The target is an Immunity protein 35 domain-containing protein from Streptomyces, possibly one domain of it: MSRSADLLRRLRDDPALVELLSYPFEFDIRRADYVDAPRLMSGISLEVVAGDFTGGKFYLCGEGPDRPMLYASSEGEAGLIASDLSGALGLVVGLPYWRDCLKYSEDGDVASMQAAAAFLQRDMLASDSEIVTAQSRVAGALGLTIESVPTLVDRLHAAVRSADPGDVFLDETGEYESLFGPFPPSRNPDWQ

The starting design is a 63-residue minibinder: MKLYELVEKYYGKLEGDFAYENRELLENGEIDEFFRRLDEYAKTGEQKSAAFRIKSIIKYFLP

Predicted structure:
């Protein structure tokens, strides 16, 4: 049994973990059924395994023991976010605001992503003490090592940047854009 | 571009509708009151996630 299949089985067997991954981590394995005819330009197979509240979907790509995770937003952006399911779970648990880091990236500038992550981390810790408990519970139950925020940001940036033409995601509306968003550097002193 | 327009452009309908309906607070610089109303509005997990995203883009673009 592959590592990803074992992790998905463990989640299905633990409703409390499923709830925590759904909120606050927005990785809901019960939202795996919404999209018809998704494909990669390469023709490599996709398996939808989770979704978020916005209608975004998480896909395992291809076959074999270690399948990359792709995220496709409801807004027509997509990209590789992790090298496998374990990495994707470590990302969503350790960096819950990972989608916002990508929006604030100046089209893929890692320094901009690091600045955004530093601010959002401070902001989240100041406003939601329950998230730290949820992080610890999910990491412990799934045997995840949660990396530091700077490490997770670098890894996410590298994953999204690594896409080649075969990794382009599409559906009936056409080709999806990059997950790197265009937001310019913040002028808010609190983000410095 | 006005703050509610940024929310509408880059986030979903839930986020955009709230920002639009309360745009006078943003335009008058009453950010604390905007956030207070947003926290009162956000009851469900989906709404709380939207509230986080609305706050993040507003804070990102504050002078």
């Amino acid at each position: 049994m592959s590592r990803s299949a074992d992790l998905l089985r463990r989640l299905r067997d633990d409703p409390a973990l499923v709830e925590l991954l759904s909120y606050p981590f927005e990785f809901d394995i019960r939202r795996a059924d919404y999209v018809d005819a998704p494909r990669l330009m390469s023709g490599i197979s996709l398996e939808v395994v989770a979704g978020d509240f916005t209608g975004g979907k998480f896909y395992l790509c291809g076959e074999g023991p270690d399948r990359p995770m792709l995220y496709a937003s409801s807004e027509g952006e997509a990209g590789l976010i992790a090298s496998d399911l374990s990495g994707a779970l470590g990302l969503v648990v350790g960096l819950p605001y990972w989608r916002d880091c990508l929006k604030y990236s100046e089209d893929g500038d890692v320094a901009s992503m690091q600045a955004a992550a530093a601010f959002l981390q401070r902001d989240m810790l100041a406003s939601d003490s329950e998230i730290v408990t949820a992080q610890s519970r999910v990491a412990g139950a799934l045997g995840l090592t949660i990396e530091s925020v700077p490490t997770l940001v670098d890894r996410l940036h590298a994953a999204v940047r690594s896409a080649d033409p075969g990794d382009v995601f599409l559906d009936e509306t056409g080709e999806y854009e990059s997950l790197f968003g265009p937001f310019p550097p913040s002028r808010n002193p609190d983000w410095q | 571009m006005k703050l509610y327009e940024l929310v509408e452009k880059y986030y979903g309908k839930l986020e955009g509708d709230f920002a639009y309906e309360n745009r006078e607070l943003l335009e008058n610089g009453e950010i604390d009151e905007f956030f207070r109303r947003l926290d009162e509005y956000a009851k469900t997990g989906e709404q709380k996630s939207a509230a986080f995203r609305i706050k993040s883009i507003i804070k990102y673009f504050l002078p």

The binder's fourth helix lies across the site, from the target's Y23, E26 and F53, past helical residues including D100, K103, Y104 and D123, to the loop spanning P182 to N188. The end of the binder's first helix and the following loop sit beside the target's K103. All structures and binding effects here are computed, and none is measured. Each round changes the parent sequence, meaning the best design so far.

What happens when the fourth helix takes E46S and Y60L?

Computed binding goes down sharply, and no reliable pose emerges. In the parent sequence, E46 rests on the target's F53, while Y60 nestles among the target's Y104, F183, P184, S186 and W191 and hydrogen-bonds to the loop backbone. Leucine has neither ring nor hydroxyl, a plausible cause, though E46S may contribute.

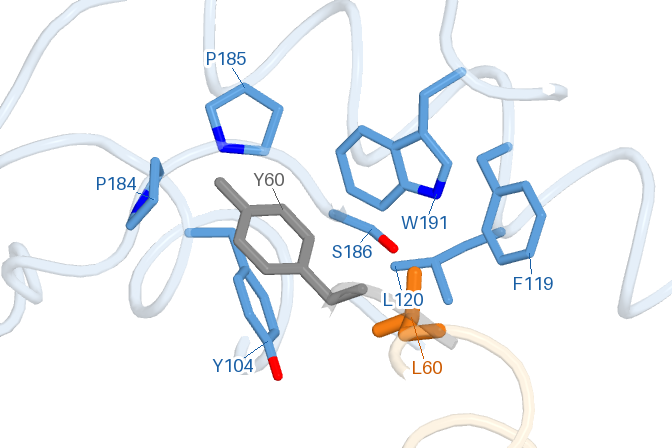
Y60L near the target's Y104, P184 and W191, with the old side chain gray, the new one orange and target residues blue. In every panel, a dashed line is a polar contact in that particular model; only those that persist from model to model count as bonds in the text.

How do R53L and Y60R fare in the same helix?

They are predicted to impair binding severely, leaving the binder's placement uncertain. Leucine cannot keep R53's salt bridge to the target's E26, although it removes a positive charge near the target's R99. Arginine at 60 may suit the aromatic surroundings poorly.

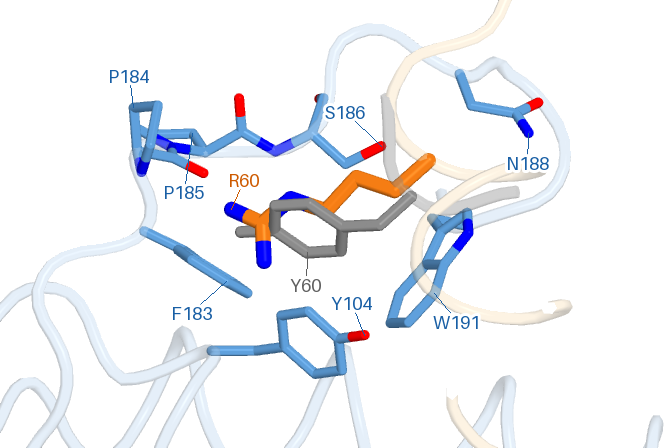
Y60R laid onto the earlier design's pose, near the target's Y104, F183 and W191.

What do S49A and I57M do?

Computed binding goes up, and both changes join the parent sequence. S49 hydrogen-bonds to the target's E26 and touches its F53, whereas alanine lies against its Y23 and E26. M57 only grazes the target's Y104, giving up isoleucine's backbone hydrogen bond there and its contact with F183. These contacts do not explain the gain, though both new residues generally favor helices.

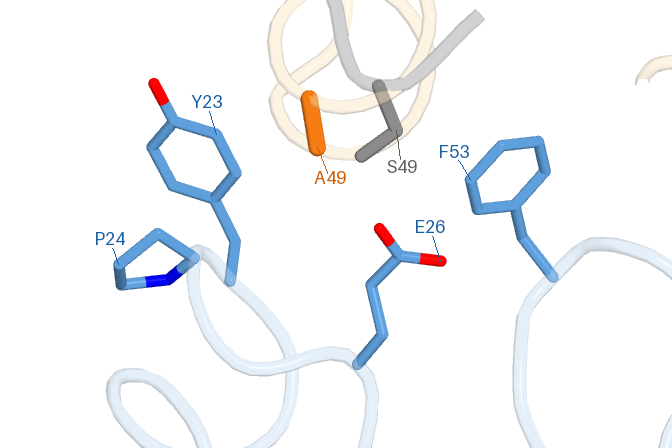
S49A beside the target's Y23, E26 and F53.

What about the neighboring changes Y60T and F61Q?

Predicted binding falls steeply, with no dependable pose. Both original rings lean on the target's F183, and Y60 also reaches its Y104 and W191. Smaller polar side chains probably cannot cover this hydrophobic patch.

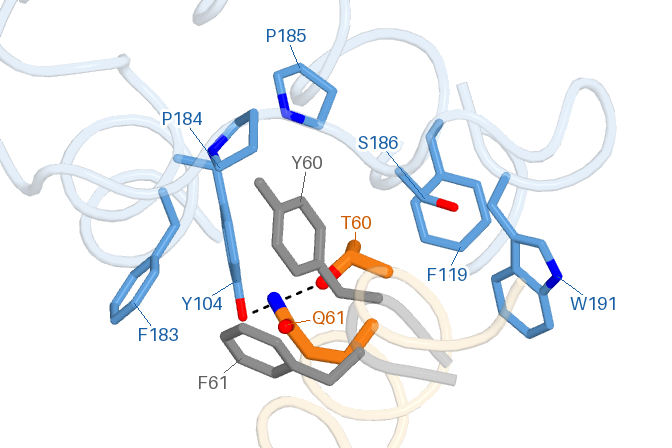
Y60T and F61Q near the target's Y104, F183 and W191.

How does the binder respond to Y11A, in its first loop, with E46P?

Computed binding drops a long way. Alanine loses Y11's hydrogen bond to the target's K103 and finds no lasting contact. Proline still meets the target's F53 but gives up the salt bridge E46 makes with its R31 in this parent sequence, and it may also strain the helix.

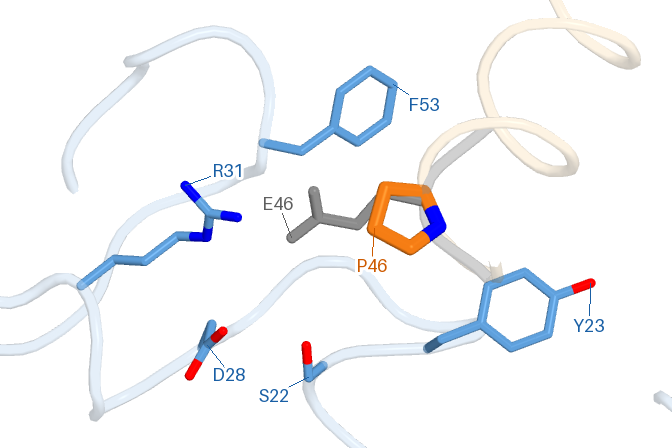
E46P near the target's R31 and F53.

Where do M57L and Y60F lead?

They are predicted to impair binding greatly, and the model finds no convincing pose. M57 has little contact to lose, only brushing the target's Y104. Phenylalanine keeps Y60's ring without its hydroxyl, so hydrogen bonding to the backbone of the target's F183 and P184 may matter, although M57L could share the blame.

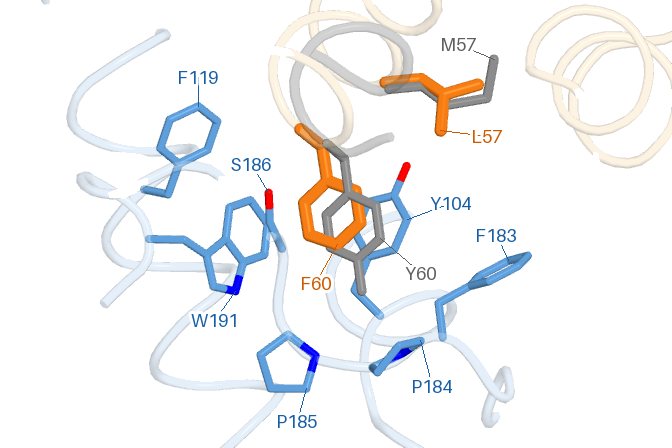
Y60F and M57L near the target's Y104, F183 and P184.

What follows from Y11N and, at the binder's C-terminus, P63Q?

Computed binding goes far down, and the pose becomes uncertain. P63 merely skims the target's R187, N188 and P189, while Y11 hydrogen-bonds to its K103. That makes Y11N the likelier cause, perhaps because asparagine has a shorter reach.

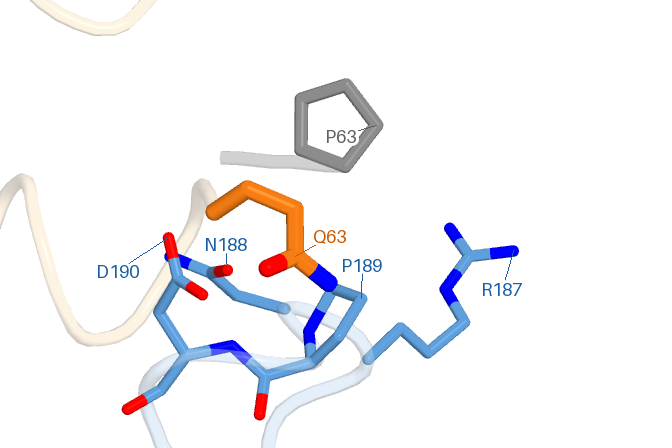
P63Q laid onto the earlier design's pose, beside the target's R187, N188 and P189.

What comes of the bulkier side chains in E46W and S56R?

The pair is predicted to impair binding heavily. Tryptophan stays on the target's F53 but loses the salt bridge to its R31. Arginine trades serine's hydrogen bond with the target's D123 for a salt bridge to its D100 and contact with its L120. The binder's F52 also leaves the target's M124, suggesting that the added bulk disturbs the helix's fit.

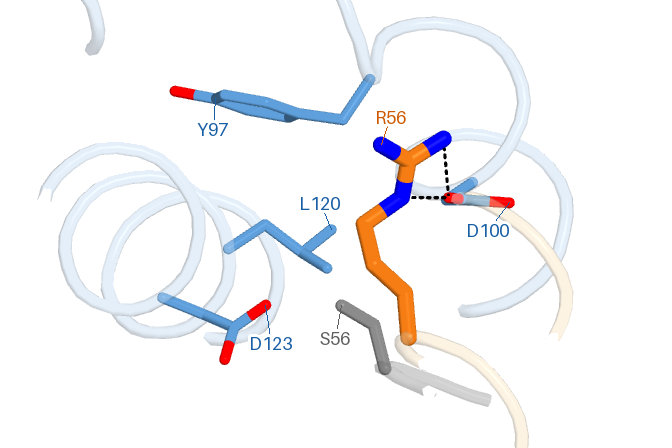
S56R among the target's Y97, D100, L120 and D123.

What is the effect of E8K, in the first helix, with I58V, in the fourth?

Computed binding goes up, and the parent sequence takes both. Neither position steadily touches the target before or after, so the effect is presumably indirect. The binder's Y10 regains a backbone hydrogen bond to the target's K103 and contact with its P182, and Y11 again bonds to its D100. Other contacts fade, including the binder's E46 salt bridge.

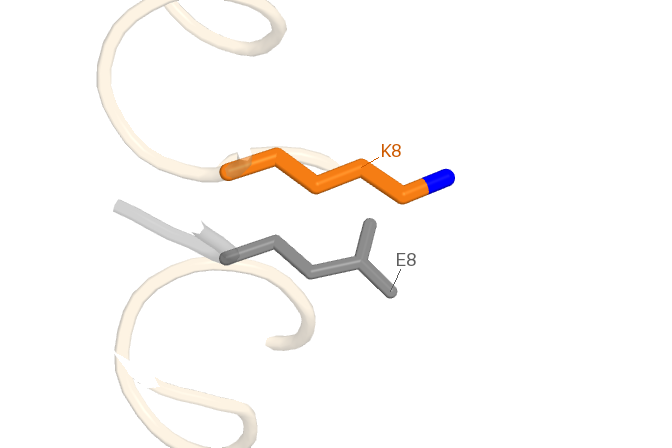
E8K, with no target residue close enough to be drawn.

How do R53W and Y60V turn out?

They bring a large fall in computed binding and no trustworthy pose. Tryptophan cannot replace R53's salt bridge with the target's E26. Valine is probably too short to span the target's Y104 and W191 as Y60 does, and its side chain cannot hydrogen-bond.

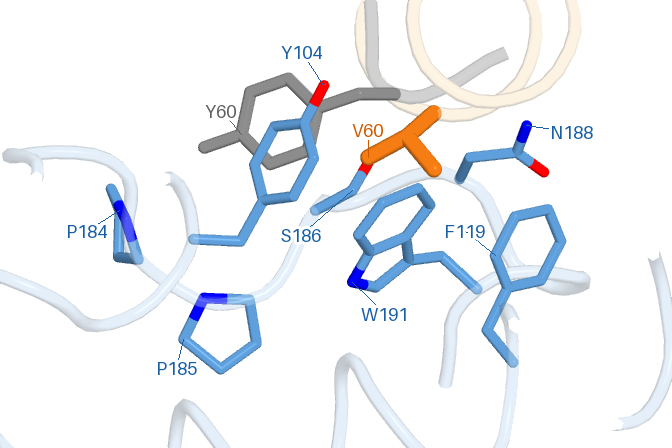
Y60V laid onto the earlier design's pose, near the target's Y104, P184 and W191.

What happens with Y41W, in the third helix, and E46V?

Together they are predicted to improve binding, and both are carried forward. Position 41 has no stable target contact with either ring. Valine sits on the target's F53 as glutamate does, and a compact nonpolar group may suit that ring better. The binder's S56 and M57 gain hydrogen bonds to the target's Y104, though Y60 loses its packing against P184.

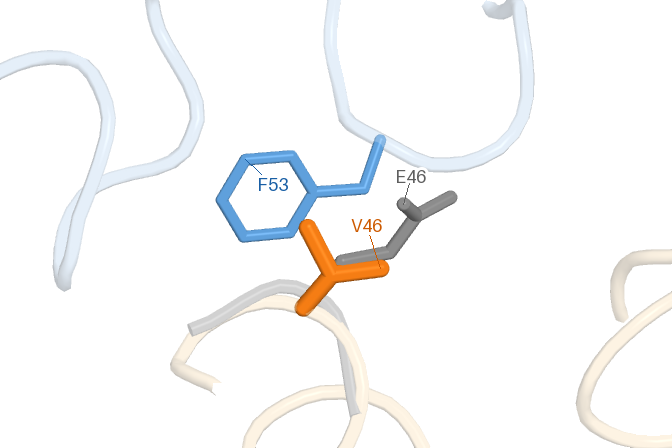
E46V beside the target's F53.

What if V46E restores the glutamate, alongside K59E?

Computed binding goes down. Position 46 touches the target's F53 either way. K59 lies along the target's F119 and W191 and forms a salt bridge with its D123. Glutamate keeps the F119 contact and a backbone hydrogen bond to the target's N188, but loses W191 and faces D123 with a like charge, which probably repels.

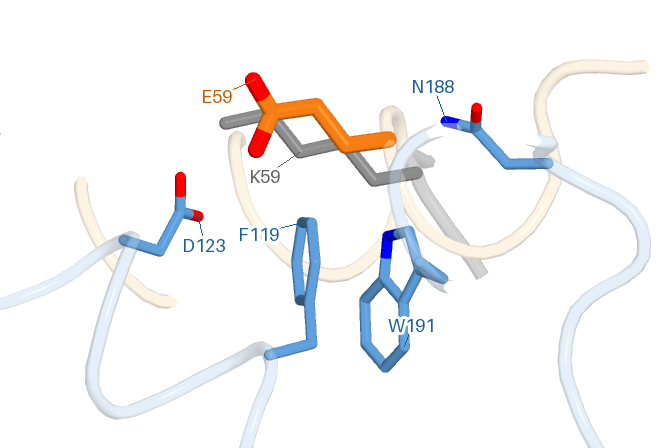
K59E among the target's F119, D123, N188 and W191.

How does K59E fare when paired with G45Y?

This combination is predicted to impair binding markedly. Tyrosine presses against the target's Y23 and F53, which glycine hardly reaches, but E59 again sits near the target's acidic D123. The binder's Y11, S56 and M57 all lose hydrogen bonds to the target's Y104.

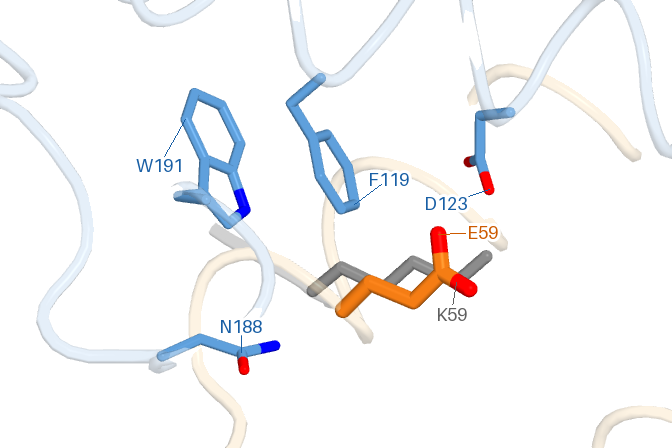
K59E near the target's F119, D123 and W191.

And K59E with E24D, in the second helix?

Computed binding goes down by a wide margin. Position 24 stays clear of the target, while the salt bridge to the target's D123 and the same hydrogen bonds to its Y104 disappear. Losses with such different partners point to K59E, although it is never tested alone.

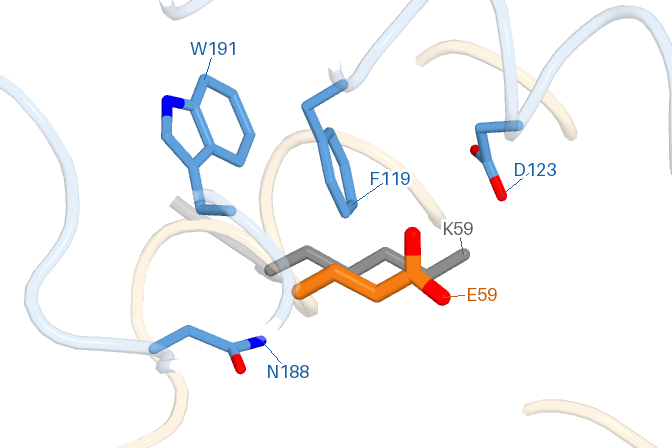
K59E beside the target's D123, N188 and W191.

What results from Y10M, in the first helix, and L62R, in the tail?

Predicted binding weakens greatly. Methionine keeps the backbone hydrogen bond to the target's K103 and contact with its F183, but leaves its P182 and settles against K103 and Y104. R62 loses leucine's packing and backbone pairing with the target's N188. The binder's F52 also slips off the target's Y97 and L120, so the disturbance seems to spread.

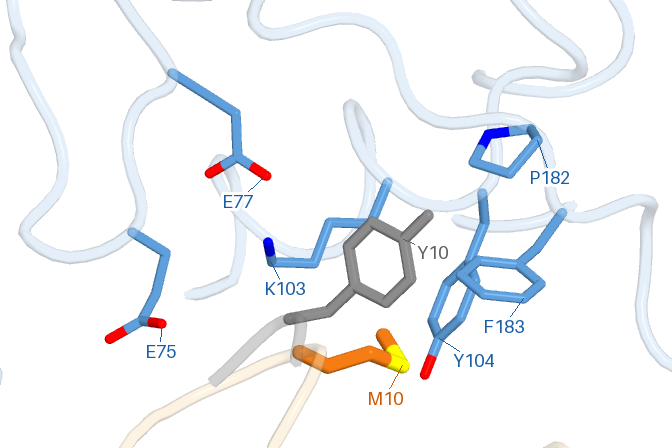
Y10M near the target's K103, Y104, P182 and F183.

How do Y11F and F61R compare with the parent sequence?

Computed binding goes down. F11 still rests on the target's K103 but, lacking a hydroxyl, loses the hydrogen bonds to its D100 and Y104. R61 gives up the target's F183 and only brushes its P184. Either loss could account for the decline.

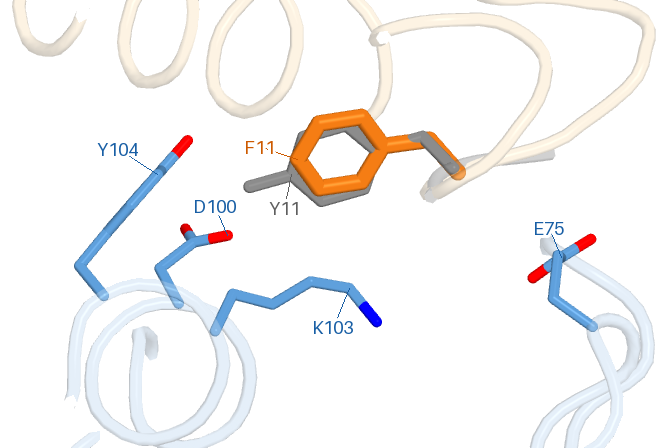
Y11F beside the target's D100, K103 and Y104.

What happens when S56R is combined with Y60H?

The changes are predicted to impair binding substantially. Arginine again reaches the target's D100 and L120, but abandons serine's hydrogen bond to its Y104. Histidine keeps contact with the target's Y104 and S186, still bonds to its P184 backbone and adds P185, yet loses F183 and W191. The smaller ring apparently fills this space only partly.

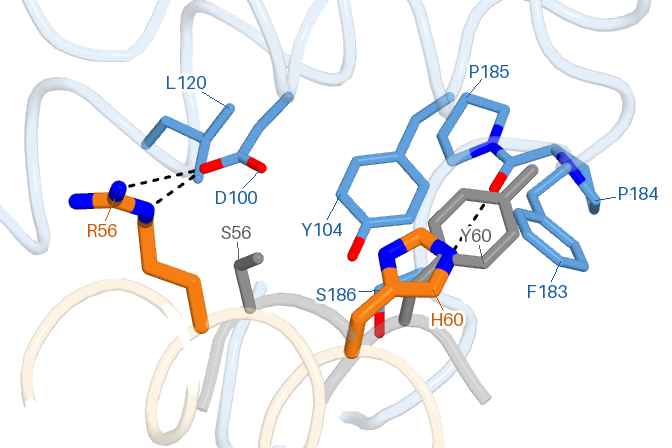
Y60H and S56R near the target's D100, Y104, F183 and P184.

The best design overall carries E8K, Y41W, E46V, S49A, M at 57 from I57M, and I58V. Its computed binding is far better than the starting design's, and its interface is confidently predicted: MKLYELVKKYYGKLEGDFAYENRELLENGEIDEFFRRLDEWAKTGVQKAAAFRIKSMVKYFLP

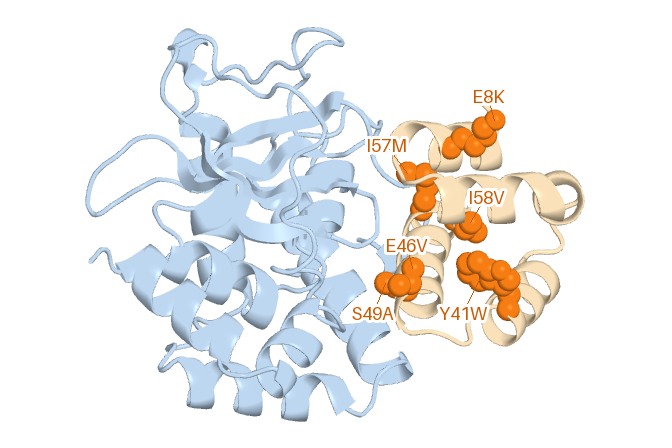
The final complex, with the target pale blue, the binder pale orange and side chains that differ from the start as orange spheres.

What does this target want from a binder?

Because changes come in pairs, each residue's role remains an inference. The predictions favor tyrosine at binder position 60, with a ring for the target's Y104, F183 and W191 and a hydroxyl for the loop backbone. They also favor tyrosine at 11, bonding to the target's D100 and Y104, and lysine at 59, facing its D123.

Around these, the favored binder sets Y10 and F61 on the target's F183, F52 on its Y97, L120 and M124, R53 opposite its E26, and L62 along its N188. A small polar S56 and a flexible M57 meet the target's Y104, while compact nonpolar V46 and A49 cover its F53.

The predictions argue against replacing either tyrosine at 11 or 60, even with phenylalanine, and against an acid at 59, arginine at 56, or proline or tryptophan at 46.